# Fitting a nanobody to an alanine-rich helical surface

Alanine gives a binder little to hold: one methyl group, with no charge and no side-chain hydrogen bonds. This helical site on 5-carboxymethyl-2-hydroxymuconate isomerase from *Cupriavidus* is rich in alanines, mixed with longer polar and charged residues. A binder has to accommodate both kinds of chemistry.

The target sequence: MPHLITETTRQLADRIDFAQVFAGVHRELAGHGYAQLADLKSRLLVAEVALTGDDPEAGFIVTHLVMTNARPEPVQAAMAAVVLAHTAAAVRQAAFAGNVQVCVLHRLAAQGTYGKTVVVSPGAA

The starting nanobody: DVQLVESGGGLVQPGGSLRLSCAYSGSTLGIIAMDWYRQAPGKERELVAGIGLRSTNDADSTNYADSVKGRFTISRDSAKNTVYLQMNSLKPEDTAVYYCNAVKVTLKGEYDYWGQGTQVTVSS

A model of the two together, with the target as the first chain:
């Protein structure tokens, strides 16, 4: 049940369509069979204050890839590489003037303590 | 680890057209963009056109040098692992060796891969 928690700067959030980035990541992860499409949940968090080193013109995008079950190391690396490739491609397309560090952090949540249910809307189509 | 093979170069008269192809193979996971560069004798290698491979709309991810806008079109065929450069209204100043470049991002860094180049000569 992968969760993507992406943190970035206001300047990058204003220049990148992260909804498209997340859709591309979800489609590719599901296409490789790494996750079911409906189980992928992604969100963008924008830092009110951000600094990279001592350079106010530099930016960052950090995605926490939170897994609820361990995968073989090659699969974990491949999933991280998909996230990294899509976020790096988005930075390149935005032609951001400063250097941007793009990072993916793999995190494993304890499987026995992860809960999920679907609350179905009564009238939804 | 990524192999690029350009084709489609040749001799053409001014005003003519050529289509360059770049086939890419090998370890292609992580390629985020494909670019065409050119280098004329005695000149620096310069970007001609680029296309992003992770966009849902190719038109949003293409870019061109000012000198070729309106005359050259970059496109891709994902099923064939090939990128194309359609060159119309060719001018003598377009004469150069054209190189295909792939930008690959991995967990260990970003890497550029280059083809061997294909000669385009525009001469009457």

Residues are numbered sequentially along each chain, not by an antibody scheme. All structures and binding effects here come from computation, not measurement.

At the start, the binder's CDR1 sets I32 against target A85, A88 and A89, while its A33 and D35 meet target R92. CDR2 contributes R54. In CDR3, V105 rests on target L84 and A88, and L107 on target A77 and A80. Each mutant is built from and compared with the template, the best design so far.

## 1. R54Y

The R54Y variant gains predicted affinity and becomes the template. Arginine forms a salt bridge with target E28 and lies against H86 and A89. Tyrosine gives up the bridge, keeps the other two contacts and adds target A85, which binder V105 now reaches too. A flat ring may cover these small side chains better than a flexible, charged chain does.

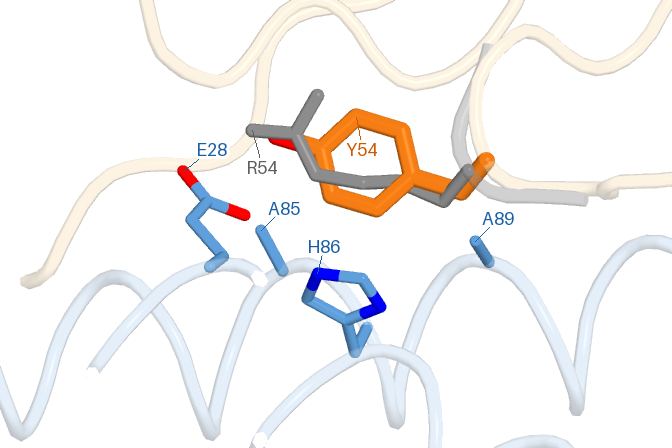
R54Y beside target E28, A85, H86 and A89, with the old side chain gray, the new one orange and target residues blue. Throughout, dashed lines are the polar contacts of just the one model drawn; the discussion ignores those that don't recur across predictions.

## 2. D35N+Y54Q+L107Y

Against the template, D35N+Y54Q+L107Y loses heavily on predicted affinity. No reliable pose emerges, so any explanation is inference. Asparagine lacks the charge that pairs with target R92, glutamine removes the ring over target A85, H86 and A89, and tyrosine brings a hydroxyl toward an alanine patch. Any of these could contribute.

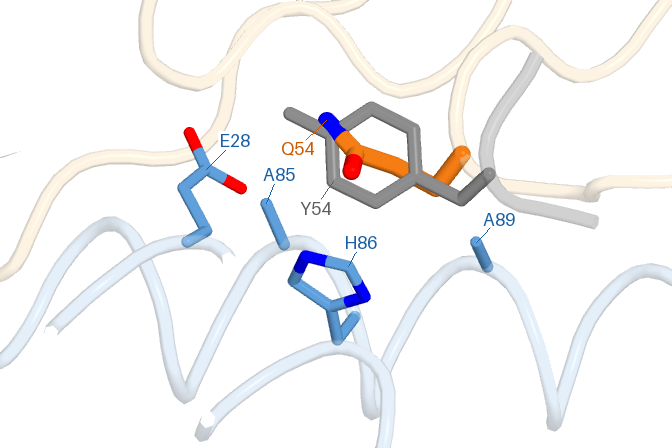
Y54Q with target E28, A85, H86 and A89.

## 3. D35E+L107G

Introduced into the template, D35E+L107G is a major setback for computed binding. The binder's placement becomes uncertain. Glutamate keeps the negative charge, but its extra carbon may misalign the bridge to target R92. Glycine removes the side chain that, in this template, covers target A77, A80 and A81.

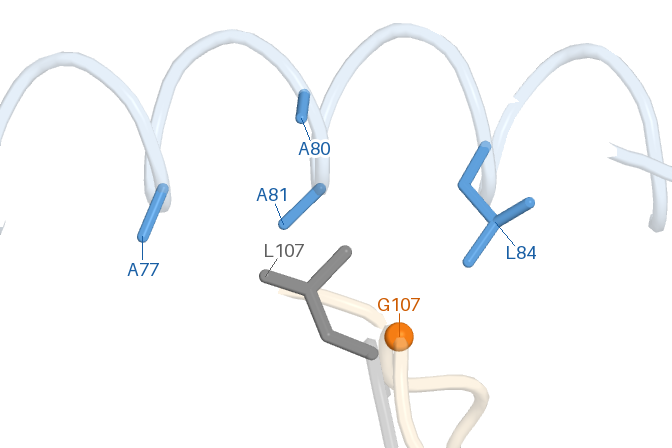
L107G with target A77, A80, A81 and L84.

## 4. A33G+T106S+L107F

With A33G+T106S+L107F in place, the target is predicted to be engaged far worse than by the template. Without its methyl group, binder position 33 only grazes target R92. Position 106 brushes target L84 as before, and F107 keeps target A77 and A80 but loses A81. Glycine may also loosen CDR1, though this mutant cannot separate the three effects.

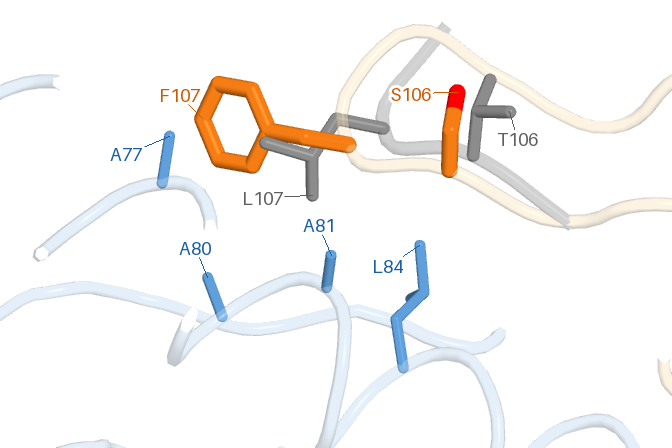
L107F and T106S near target A77, A80, A81 and L84.

## 5. D35S+S55A+T106I

Benchmarked against the template, D35S+S55A+T106I ranks far lower for predicted binding, with no dependable pose. In the template, binder S55 and T106 only skim target Q93 and L84, respectively. That makes the loss of D35's salt bridge to target R92 the likeliest cause, since serine is short and neutral.

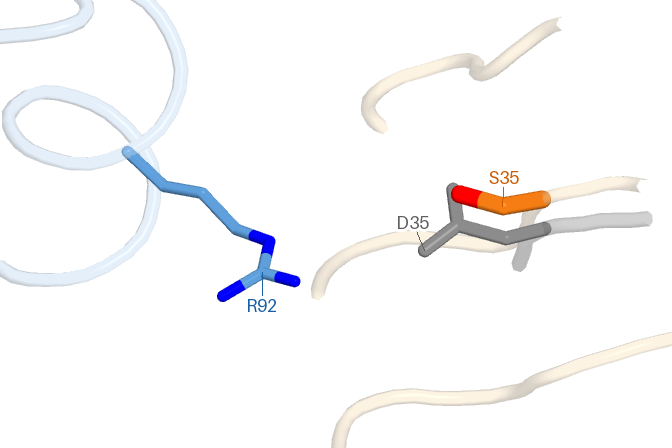
D35S and target R92.

## 6. T28I+L107F+K108R

After T28I+L107F+K108R, the binder is expected to hold the target more tightly, and all three mutations are carried forward. Positions 28 and 108 make no lasting target contact before or after. F107 sits on target A77 and A80 without leucine's contact to A81, and binder V105 loses target A88.

The contacts alone do not explain the gain, although a broad ring might suit the two alanine methyls. Since mutant 4 also carries L107F, its loss probably involves A33G or T106S.

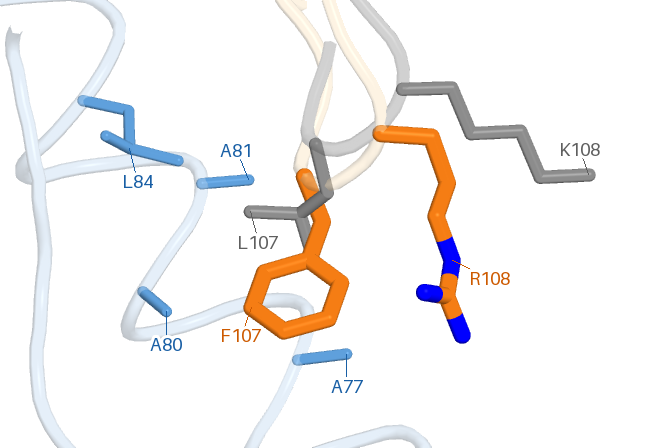
L107F and K108R with target A77, A80, A81 and L84.

## 7. Y54F+F107L

The Y54F+F107L variant suffers a large loss of predicted affinity. F54 touches the same target residues as tyrosine (A85, H86 and A89), L107 regains target A81, and binder V105 regains target A88. Touching more residues evidently need not mean a better fit. The missing hydroxyl at 54, the missing ring at 107, or both could be responsible.

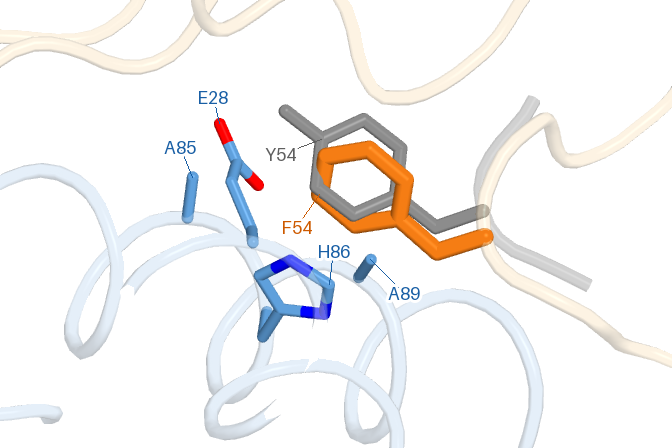
Y54F beside target E28, A85, H86 and A89.

## 8. E110Q+D112N

Against the template, E110Q+D112N wins on modelled affinity and takes its place. Both mutations turn CDR3 acids into neutral amides. Binder E110 has a marginal contact with target R92 that Q110 does not maintain, and position 112 has no steady partner in either form. Direct contacts offer no explanation, though altered charge or loop shape might.

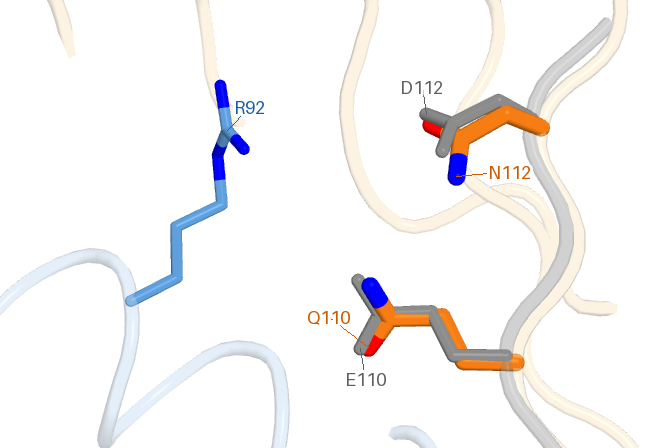
E110Q and D112N with target R92.

## 9. I32D+S55A+T56P

I32D+S55A+T56P is a severe setback for predicted binding and leaves the pose unresolved. Binder I32 normally covers target A85, A88 and A89, whose methyl groups cannot compensate an aspartate for the water it sheds on burial. Binder S55 and T56 only graze target Q93 and Q20, but proline could also distort CDR2.

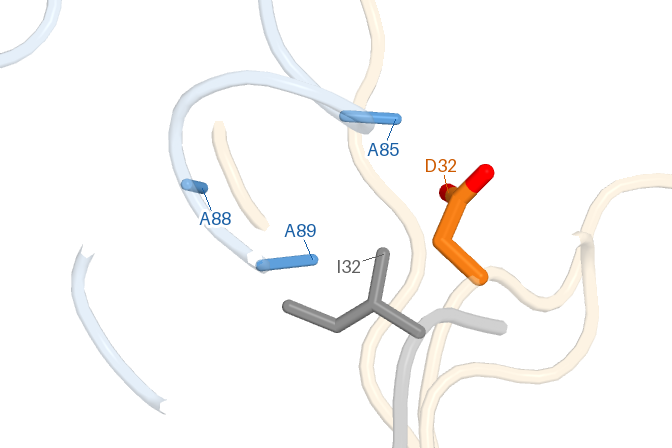
I32D with target A85, A88 and A89.

## 10. A33P+D35L+F107L

With A33P+D35L+F107L in place, computed engagement of the target is far worse, and no trustworthy pose is found. Both binder residues that hold target R92 change at once. Proline constrains the backbone at 33, and leucine at 35 cannot form a salt bridge. The ring over target A77 and A80 goes too, so the blame cannot be assigned.

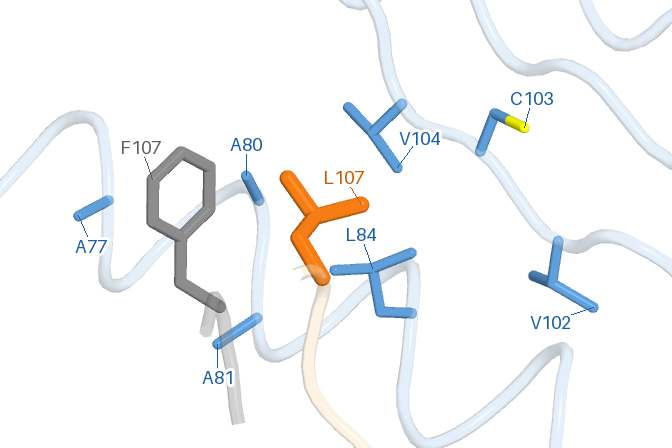
F107L, laid onto the earlier design's pose, with target residues including A77, A80, A81 and L84.

## 11. F107L

Compared with the template, F107L alone ranks lower for predicted binding. Leucine touches target A81 as well as A77 and A80, binder V105 recovers target A88, and binder D60 gains a backbone hydrogen bond to target Q93. Despite these additions phenylalanine is preferred, perhaps because its rigid face fits the patch better.

This supports a role for L107F in mutant 6. The drop is also smaller than in mutant 7, suggesting that the Y54 hydroxyl matters, although the two templates differ.

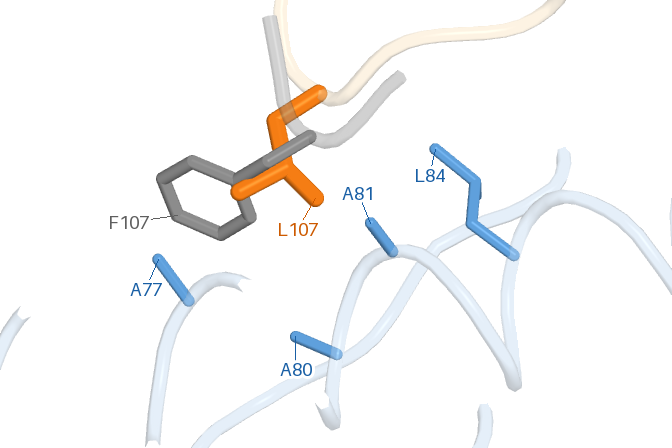
F107L beside target A77, A80, A81 and L84.

## 12. D35W+Y54S+F107V

After D35W+Y54S+F107V, the binder is predicted to hold the target far more loosely and cannot be placed with confidence. Tryptophan puts neutral bulk where an acid pairs with target R92. Serine and valine replace the two rings with smaller groups that probably leave target alanines uncovered.

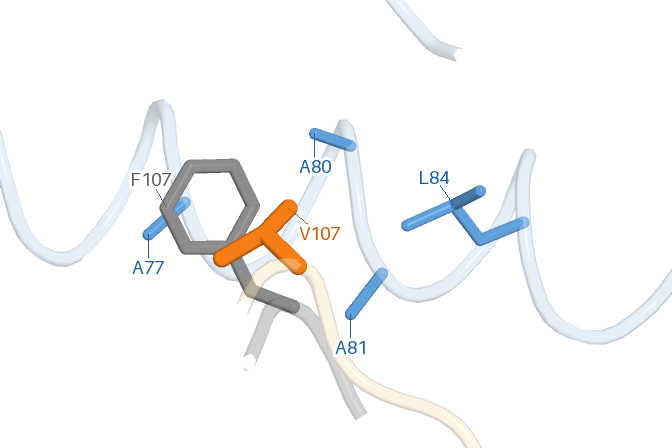
F107V with target A77, A80, A81 and L84.

## 13. I32G+T56N

The I32G+T56N variant loses a great deal of computed affinity. Where isoleucine covers target A85, A88 and A89, glycine scarcely reaches A89. New hydrogen bonds link binder N56 to target R27 and binder S55 to target Q20, and a backbone one links binder D60 to target Q93. They apparently cannot make up for the lost nonpolar packing.

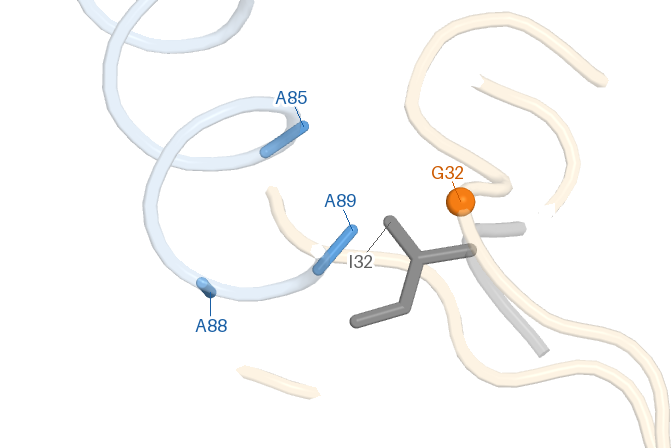
I32G near target A85, A88 and A89.

## 14. D35P+Y54M+T106N

Against the template, D35P+Y54M+T106N loses by a wide margin on predicted affinity, with no credible pose. Proline removes the charged partner of target R92 and may strain the backbone. Methionine swaps the ring over target A85, H86 and A89 for a flexible chain. Binder T106 only brushes target A81 and L84, making it a less obvious suspect.

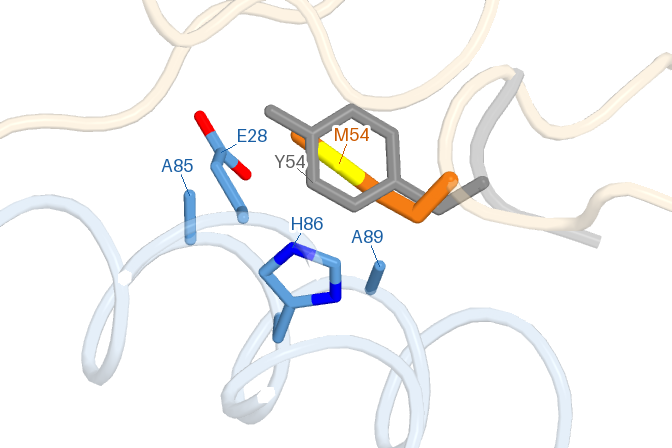
Y54M with target E28, A85, H86 and A89.

## 15. F107G

Introduced on its own, F107G is a large setback for modelled binding. Packing against target A77 and A80 disappears, leaving a faint touch on L84, although binder V105 regains target A88. The order at position 107 is thus phenylalanine, then leucine, then glycine, consistent with a need for broad nonpolar surface.

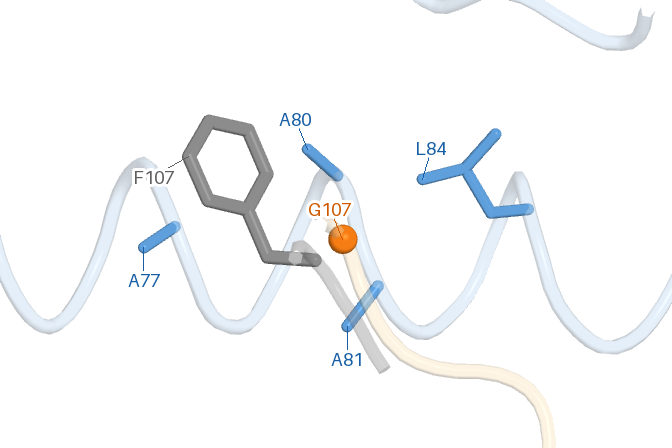
F107G beside target A77, A80, A81 and L84.

## What this target wants

The best design is mutant 8, which carries T28I+R54Y+L107F+K108R+E110Q+D112N. It ranks far above the start for predicted binding, and its interface is modelled with confidence.

Its sequence: DVQLVESGGGLVQPGGSLRLSCAYSGSILGIIAMDWYRQAPGKERELVAGIGLYSTNDADSTNYADSVKGRFTISRDSAKNTVYLQMNSLKPEDTAVYYCNAVKVTFRGQYNYWGQGTQVTVSS

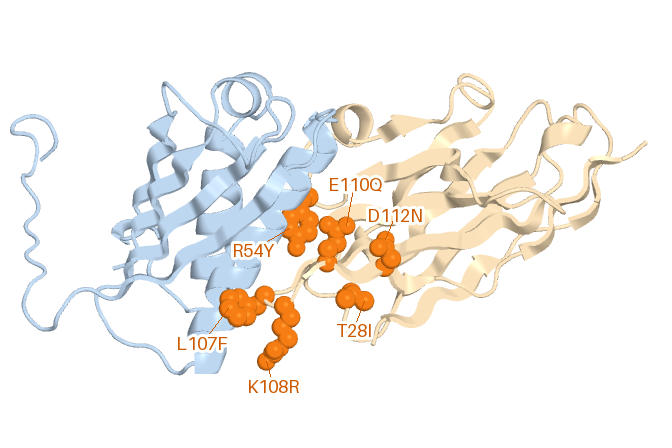
The final complex, with the target pale blue, the binder pale orange and side chains that differ from the start as orange spheres.

The predictions favor covering the target's alanines with substantial nonpolar or aromatic side chains. Binder Y54 lies on target A85, H86 and A89, and binder F107 on target A77 and A80, and single mutations support both choices. Binder I32 covers target A85, A88 and A89, though it is only tested alongside other changes. Binder V105, never varied, rests on target L84 and A85.

At target R92, the predictions favor keeping the binder's small A33 and acidic D35. Every mutant that replaces D35, even with glutamate, fares far worse, although each carries other mutations too. Neutral amides at binder positions 110 and 112 are favored as a pair, for reasons that remain unclear.

The predictions argue against shrinking the rings, putting charge or glycine against the alanines, and trading nonpolar packing for peripheral hydrogen bonds.